The target is gamma-butyrobetaine hydroxylase-like N-terminal domain-containing protein, from an unclassified Candidatus Omnitrophota bacterium; the chain shown may be one domain of it.

Target sequence: MENEEKIIPERIWQADQDTLAIRWLDRHESTYASRFLRSKCQCAVCVDELSGETRLRPGSVAEDIQPRELESVGRYGLRIHWSDGHKTGIYSFDFLRTICPCSECKAKET

Starting binder, a nanobody: QVQLVESGGGLVQAGGSLRLSCAASRSISNILNLGWYRQAPGKQRELVADINFLGVAYYADSVKGRFTIARDNAKNTAYLQMNSLKPEDTAVYYCNAWTFSDNEFDLWGQGTQVTVSS

The predicted pose of the binder on its target:
Amino acid sequence: MENEEKIIPERIWQADQDTLAIRWLDRHESTYASRFLRSKCQCAVCVDELSGETRLRPGSVAEDIQPRELESVGRYGLRIHWSDGHKTGIYSFDFLRTICPCSECKAKET
Amino acid sequence: QVQLVESGGGLVQAGGSLRLSCAASRSISNILNLGWYRQAPGKQRELVADINFLGVAYYADSVKGRFTIARDNAKNTAYLQMNSLKPEDTAVYYCNAWTFSDNEFDLWGQGTQVTVSS
Repeated sequence: MENEEKIIPERIWQADQDTLAIRWLDRHESTYASRFLRSKCQCAVCVDELSGETRLRPGSVAEDIQPRELESVGRYGLRIHWSDGHKTGIYSFDFLRTICPCSECKAKET
Repeated sequence: QVQLVESGGGLVQAGGSLRLSCAASRSISNILNLGWYRQAPGKQRELVADINFLGVAYYADSVKGRFTIARDNAKNTAYLQMNSLKPEDTAVYYCNAWTFSDNEFDLWGQGTQVTVSS
């Protein structure tokens, strides 16, 4: 059952031109720079599904990359259409919470 | 061009109720948050309530238990039921739809005045 409030969004917004923000039901707020999110795309073009390694080369994501459209995907995620034409990636809410770049969330990585 | 139209404002005595409506002129399938802000003279616009595409509602502490938000996606409409109104609820109330398409981030209505007299 879905009883983890930390992966259910309460509010989603653009904090500035370069930053997507999500407030979760557990009151945590995550902020994601556009270039960071683009570099974390999980689609088959961007990630080897078997190894999980990124196929994106360092520097291949434009410094001025911007989202052009956000779509909800079912009840579990977002599709982001990027200014470089990339739109195949779906960011699930559990993935978005997992990659939250704040110091508290980073301290839990191993 | 998408338009948000508010209705339901007006003058009401303290303790009374009003129901605000906000209708969008087009489909709202990509609206991630839909809600209400208010602005009293000399103050910044503040969030009152919103509801996301999952049906999760948020309320400012000052209105919890008195206000209820709902959305009807089939009618492209949000409703704010305001009960137990107080003079401090007096403000211009703005409908807001947050959508992210073609570099459009926020859609705002023109505002509707709510005045609560003692």

Residues are numbered sequentially along each chain as shown. Every structure here is a computed model, and every verdict on a mutant comes from predicted interface scores, not from a measured affinity, so whether any of these designs really binds is unknown.

## Trial 1: positions 30 and 33

The first mutant carries Asn30→Thr + Asn33→Asp, both in CDR1. It is expected to reduce affinity, so the starting design remains the running best. There, binder Asn30 hydrogen-bonds to target Glu69, and binder Asn33 hydrogen-bonds to the backbone of target Ile12. The mutant's interface is not modelled with confidence, so its new contacts cannot be read. Asp33 brings a negative charge where a neutral amide sat, which may be part of the problem, but the two mutations are not separated.

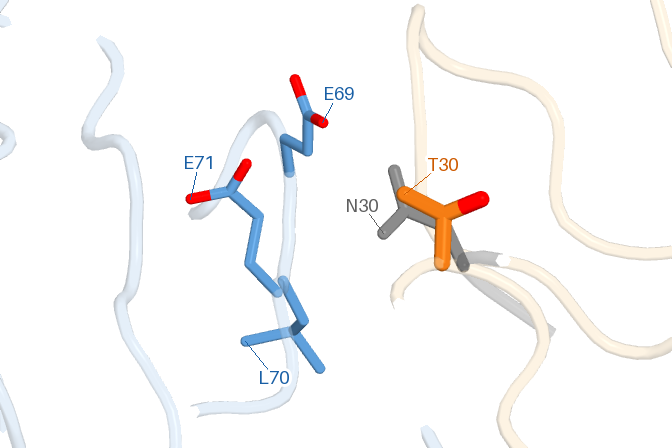
Binder mutation Asn30→Thr, with the old side chain in gray, the new one in orange and target residues Glu69, Leu70 and Glu71 in blue. Each close-up shows one of several predicted models, with close polar atoms joined by dashes; the text goes by what most predictions agree on, which may be fewer bonds.

## Trial 2: positions 52 and 54

Next comes Asn52→Thr + Leu54→Gln in CDR2. Predicted binding is much weaker, and the running best is unchanged. Before the change, Asn52 hydrogen-bonds to the backbone of target Pro9 and Glu10, while Leu54 packs against target Pro9 and Arg75. Neither replacement has a reliable modelled position. A plausible reading is that polar Gln54 is a poor substitute for a greasy side chain resting on Pro9, though the loss of Asn52 could matter as much.

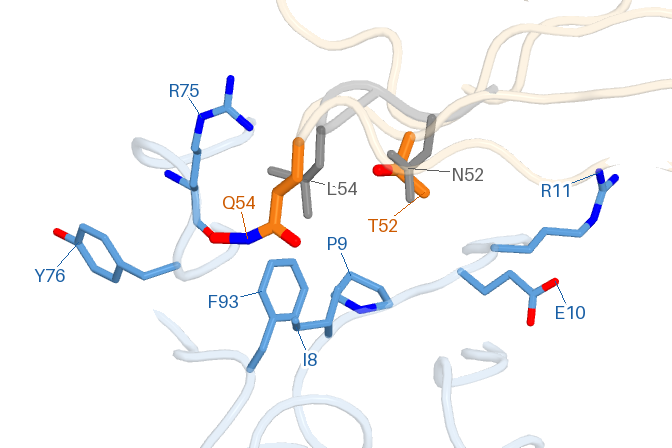
Binder mutations Leu54→Gln and Asn52→Thr beside target residues Pro9, Glu10, Arg75 and Phe93.

## Trial 3: positions 32 and 33

This mutant combines Leu32→Thr + Asn33→Ser in CDR1. The prediction is for weaker binding, and neither mutation is kept. Leu32 packs on target Ile12 and Leu70, a hydrophobic patch, and Asn33 again supplies its hydrogen bond to the Ile12 backbone. The modelled pose is too uncertain to show what replaces these contacts. Thr32 is smaller and more polar than Leu, so it probably covers the patch less well; Ser33 is also shorter than Asn.

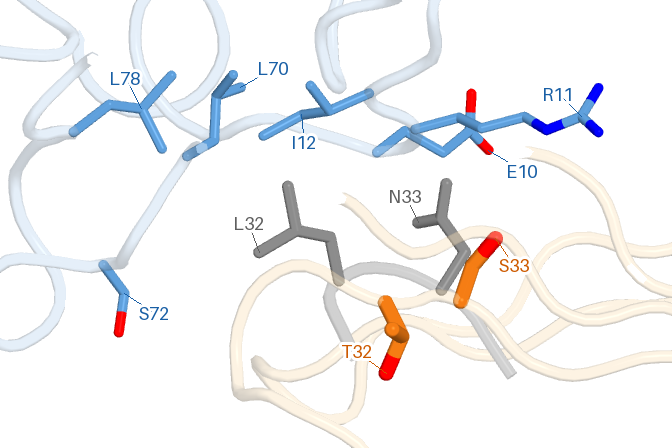
Binder mutations Leu32→Thr and Asn33→Ser near target residues Ile12, Leu70, Ser72 and Leu78.

## Trial 4: positions 33 and 105

Here the pair is Asn33→Gln in CDR1 + Phe105→Tyr in CDR3. The mutant is expected to enhance affinity; it becomes the running best, and both mutations are carried forward. Gln33 keeps the hydrogen bond to the backbone of target Ile12 and adds packing on target Arg11. The longer amide side chain likely accounts for that extra reach. Residue 105 has no steady target contact before or after, so its share in the result is unclear.

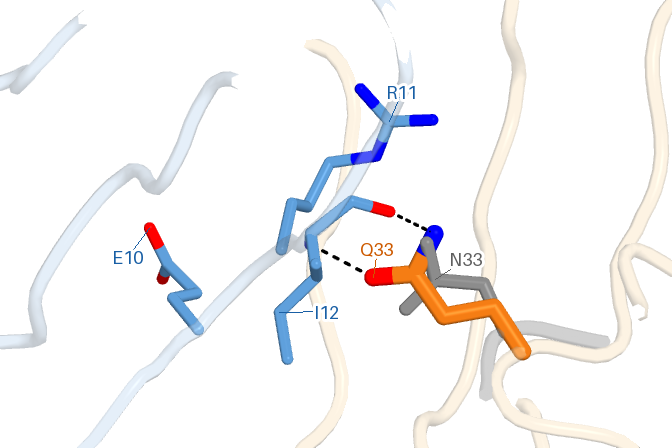
Binder mutation Asn33→Gln beside target residues Glu10, Arg11 and Ile12.

## Trial 5: positions 33 and 100

The mutations are Gln33→Asp + Phe100→Leu. Predicted affinity drops sharply, and the running best stands. Gln33 gives up a side chain that both packs on target Arg11 and hydrogen-bonds to the Ile12 backbone. Phe100, in CDR3, packs across target Gln14, Pro67, Arg68, Glu69 and Leu70, and its backbone pairs with that of Leu70. With no trustworthy pose for the mutant, the contacts cannot say which change does the harm. Asp33 has now appeared in two mutants predicted to be weaker, each time with a partner.

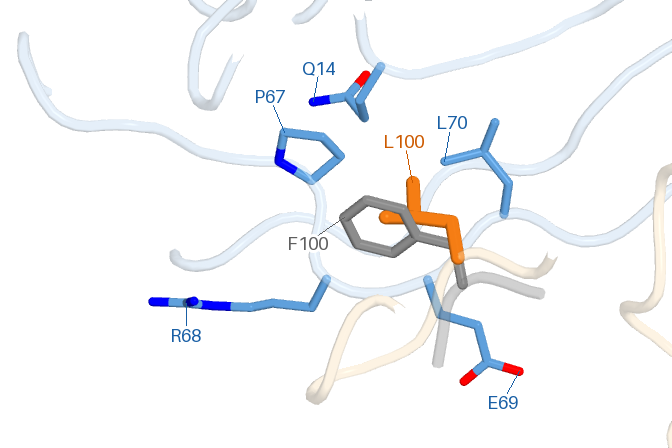
Binder mutation Phe100→Leu with target residues Gln14, Pro67, Arg68, Glu69 and Leu70.

## Trial 6: positions 58 and 100

Tyr58→Asn in CDR2 is joined with Phe100→Asn in CDR3. This mutant is predicted to bind less well and is set aside. Tyr58 packs on target Glu10 and Arg11; Asn58 touches only Glu10. Asn100 keeps the backbone hydrogen bond with target Leu70 but, of Phe100's wide packing, retains only the part on Leu70. Trp98 picks up packing on target Gln14, evidently not enough to compensate. Both new side chains are smaller and more polar, which probably explains the thinner packing.

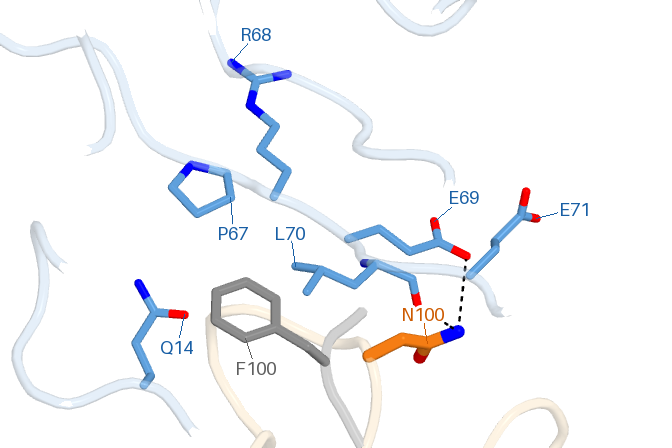
Binder mutation Phe100→Asn near target residues Gln14, Pro67, Arg68, Glu69 and Leu70.

## Trial 7: positions 52 and 58

Two CDR2 residues turn acidic: Asn52→Asp + Tyr58→Glu. The expected loss of affinity is large, and the running best does not change. Asn52 hydrogen-bonds to the backbone of target Pro9 and Glu10, and Tyr58 packs on Glu10 and Arg11. The mutant has no dependable pose, but two new negative charges close to target Glu10 would probably be repelled, even with Arg11 nearby.

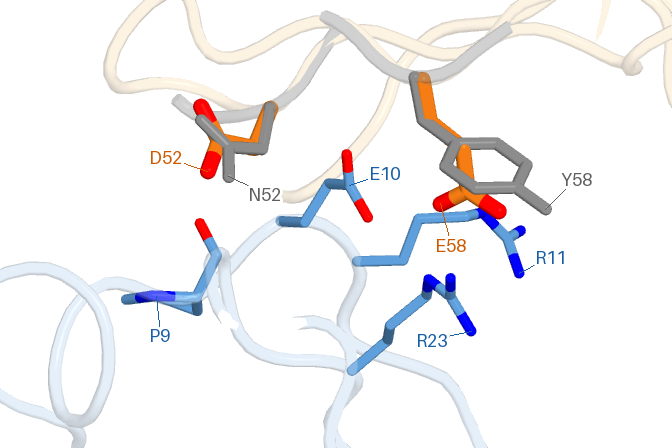
Binder mutations Tyr58→Glu and Asn52→Asp, laid onto the earlier design's pose, with target residues Pro9, Glu10, Arg11 and Arg23.

## Trial 8: positions 52 and 58

The same positions now take neutral side chains, Asn52→Thr + Tyr58→Gln. Predicted binding is again weaker, though the drop is less severe than with the acidic pair, and neither mutation is retained. Thr52 makes only marginal contact with target Pro9, Glu10 and Arg11, without the hydrogen bonds of Asn52. Gln58 leaves Glu10 and Arg11 and hydrogen-bonds to target Arg23 instead. That single new bond apparently does not repay what the pair gives up.

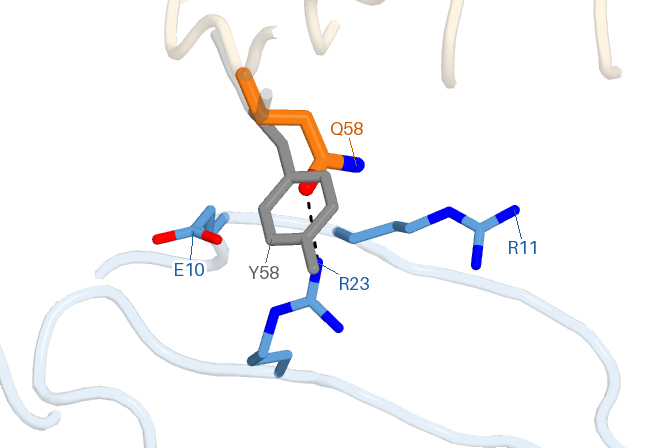
Binder mutation Tyr58→Gln beside target residues Glu10, Arg11 and Arg23.

## Trial 9: positions 54 and 58

This mutant has Leu54→Thr + Tyr58→Lys, both in CDR2. It is expected to reduce affinity markedly, leaving the running best in place. Leu54 packs on target Pro9 and Arg75 and also makes a backbone hydrogen bond to Arg75; Tyr58 packs on Glu10 and Arg11. The replacements cannot be placed with confidence. Lys58 might have been attracted to Glu10, but Arg11 carries the same charge as Lys, and Thr54 offers less hydrophobic surface than Leu.

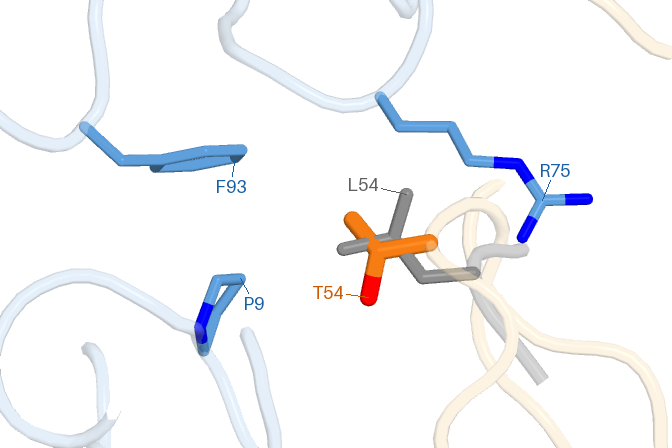
Binder mutation Leu54→Thr with target residues Pro9, Arg75 and Phe93.

## Trial 10: positions 53 and 101

Phe53→Val in CDR2 accompanies Ser101→Lys in CDR3. The mutant's predicted affinity is lower, and the running best holds. Phe53 packs on target Ser72 and Phe93, whereas Val53 reaches only Ser72. Residue 101 sits at the edge of the interface in both designs, with slight contact at Arg68. Losing an aromatic partner for Phe93 is a likely cost, and Lys101 near like-charged Arg68 may add to it.

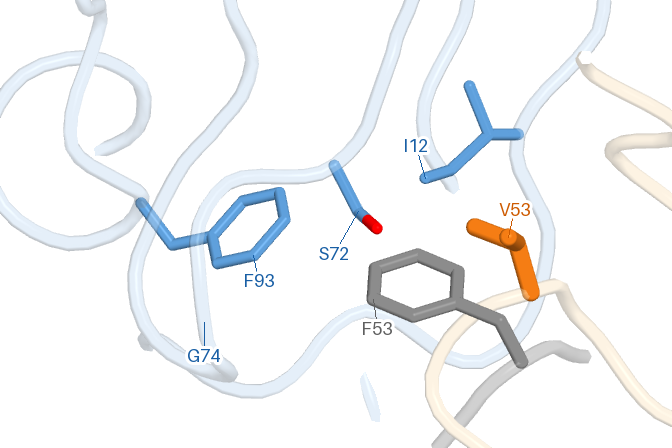
Binder mutation Phe53→Val near target residues Ile12, Ser72, Gly74 and Phe93.

## Trial 11: positions 32 and 98

The pair is Leu32→Phe in CDR1 + Trp98→Phe in CDR3. Predicted binding is stronger, so this mutant is the new running best and keeps both mutations. Leu32 packs on target Leu70 alone, while Phe32 spreads over Ile12, Leu70, Glu71, Ser72 and Leu78. Phe98 holds the Ile12 and Trp13 contacts of Trp98 and adds Gln14 and Leu70. Elsewhere Tyr37 gains a hydrogen bond to Arg11 and Phe53 packs on Ile12, while Tyr58 lets go of Glu10. The larger aromatic surface at position 32 plausibly helps, but the pair is tested only together.

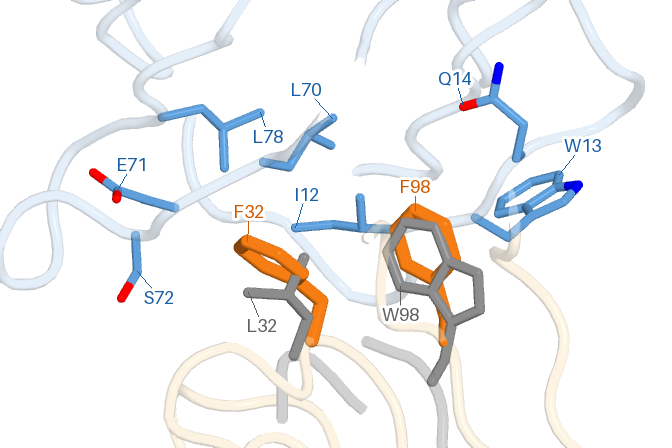
Binder mutations Trp98→Phe and Leu32→Phe with target residues Ile12, Trp13, Gln14, Leu70 and Leu78.

## Trial 12: positions 103 and 105

Two CDR3 mutations follow, Asn103→Tyr + Tyr105→Glu. They are expected to weaken binding and are not kept. Asn103 hydrogen-bonds to target Arg68, and Tyr105, carried from an earlier mutant, now packs on target Gln14 and Gln17. Both replacements lack steady target contact. Some CDR1 contacts fade as well, including Asn30 on Glu71. The simplest inference is that the loop loses its hold at both positions.

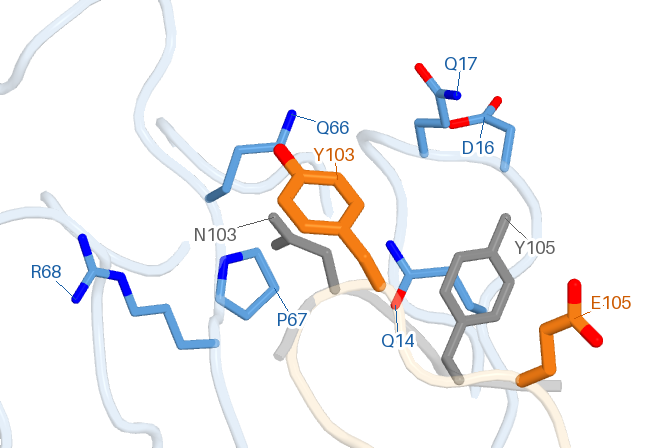
Binder mutations Asn103→Tyr and Tyr105→Glu near target residues Gln14, Gln17, Pro67 and Arg68.

## Trial 13: positions 54 and 101

Leu54→Phe is paired with Ser101→His. The prediction is a weaker binder, and the running best stays. Phe54 keeps the packing on target Pro9 and Arg75 and even adds Phe93, but the backbone hydrogen bond to Arg75 is gone. His101 remains peripheral, lightly touching Arg68 and Glu69. The contacts do not clearly explain the result: more packing does not guarantee a better prediction.

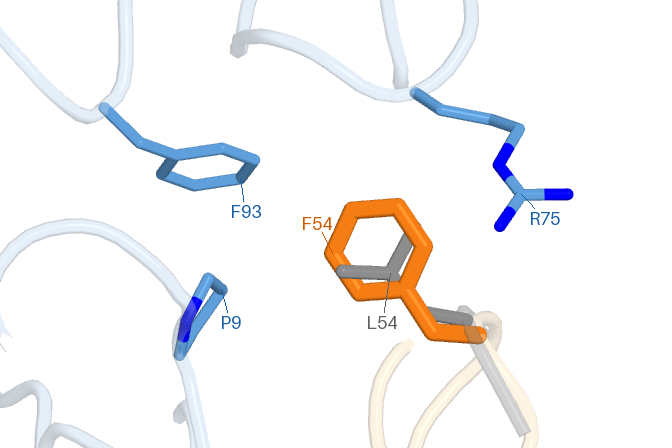
Binder mutation Leu54→Phe beside target residues Pro9, Arg75 and Phe93.

## Trial 14: positions 100 and 106

In CDR3, the mutations are Phe100→Ile + Asp106→Tyr. The mutant is expected to enhance affinity and takes over as the running best, with both mutations carried forward. Ile100 gives up Gln14 but still packs on target Pro67, Arg68, Glu69 and Leu70 and keeps the backbone pairing with Leu70. Asp106 had no steady contact; Tyr106 hydrogen-bonds to the Gln14 backbone. This new contact may drive the gain, though the partner mutation cannot be discounted.

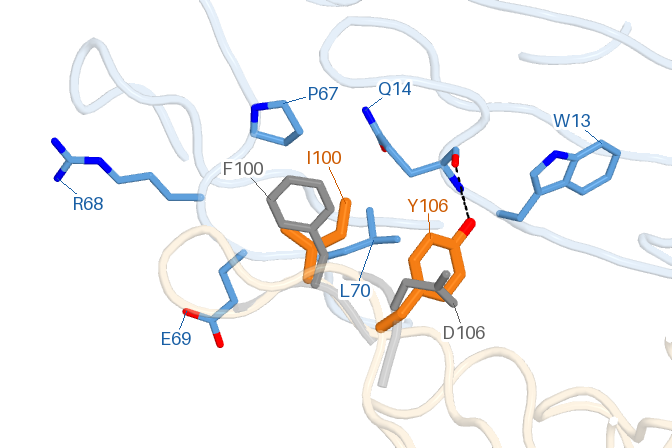
Binder mutations Phe100→Ile and Asp106→Tyr with target residues Gln14, Pro67, Arg68, Glu69 and Leu70.

## Trial 15: positions 56 and 103

Val56→Ile in CDR2 is combined with Asn103→Gly in CDR3. Predicted affinity rises, and this mutant becomes the running best with both mutations in place. Val56 packs on target Glu10; Ile56 packs instead on Leu25, a better match for a hydrophobic side chain. Asn103 had only slight contact with Gln66 and Arg68, while Gly103 forms a backbone-to-backbone hydrogen bond with Arg68. Asp102 also gains a backbone hydrogen bond to Glu69.

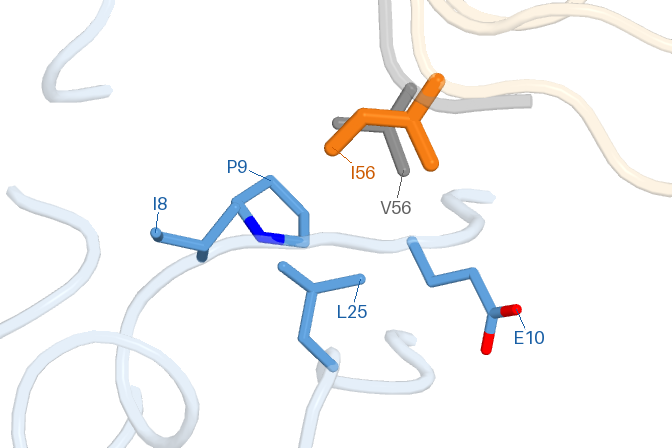
Binder mutation Val56→Ile near target residues Ile8, Pro9, Glu10 and Leu25.

## Trial 16: positions 50 and 103

The mutations are Asp50→Gln in CDR2 + Gly103→Lys in CDR3. This mutant is predicted to bind more weakly, and the running best is retained. Asp50 forms a salt bridge with target Arg11, which Gln50 reduces to a hydrogen bond. Lys103 loses the backbone pairing with Arg68 and only grazes Gln66 and Arg68. Charge offers a fair inference at both sites: one attraction is removed, and a positive side chain is placed near a positive residue.

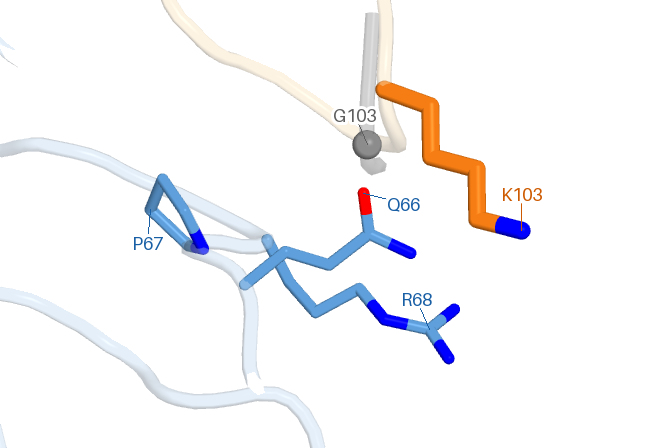
Binder mutation Gly103→Lys beside target residues Gln66, Pro67 and Arg68.

## Trial 17: positions 98 and 106

Phe98→Tyr + Tyr106→Ser both fall in CDR3. Predicted binding is weaker, and neither mutation is adopted. Tyr98 retains packing on target Ile12, Trp13, Gln14 and Leu70 and gains a hydrogen bond to Gln14, but loses Leu20. Ser106 has no steady contact, whereas Tyr106 packs on Gln14 and hydrogen-bonds to its backbone. The small Ser side chain probably cannot replace Tyr there.

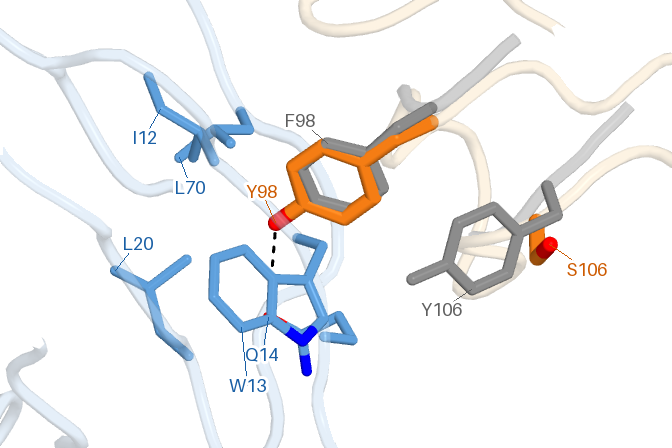
Binder mutations Phe98→Tyr and Tyr106→Ser with target residues Ile12, Trp13, Gln14, Leu20 and Leu70.

## The overall best

The best design is the mutant from trial 15, with a large predicted improvement over the start. It carries Leu32→Phe + Asn33→Gln + Val56→Ile + Trp98→Phe + Phe100→Ile + Asn103→Gly + Phe105→Tyr + Asp106→Tyr.

Final binder sequence: QVQLVESGGGLVQAGGSLRLSCAASRSISNIFQLGWYRQAPGKQRELVADINFLGIAYYADSVKGRFTIARDNAKNTAYLQMNSLKPEDTAVYYCNAFTISDGEYYLWGQGTQVTVSS

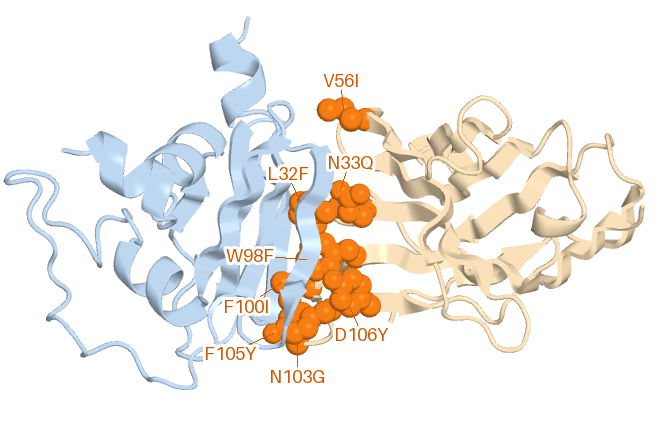
The whole final complex, with the target in pale blue, the binder in pale orange and the side chains that differ from the start as orange spheres.

## What this target wants from a binder

Every mutant changes two residues at once, so these lessons are what the predictions favor, not proven effects of single mutations. At the center, the target's Ile12 and Leu70 favor hydrophobic side chains: Phe at binder positions 32 and 98, and Ile at 100. Position 33 suits a long neutral amide, Gln, that reaches the Ile12 backbone and Arg11; Asp and Ser appear only in weaker predictions.

Around Pro9, Glu10 and Arg11, the predictions favor keeping Asn52, Leu54 and Asp50, the last for its salt bridge with Arg11. Phe53 suits the patch near Phe93, and Ile56 meets Leu25. Tyr58 is best left alone, since all four replacements tried coincide with weaker predictions, although its own contacts are few in the final model.

Along CDR3, Gly103 pairs by backbone with Arg68, and Tyr at 105 and 106 engages Gln14 and its neighbors. The things to avoid are acidic side chains near Glu10, added Lys near Arg68, and small or polar replacements where a hydrophobic side chain already packs.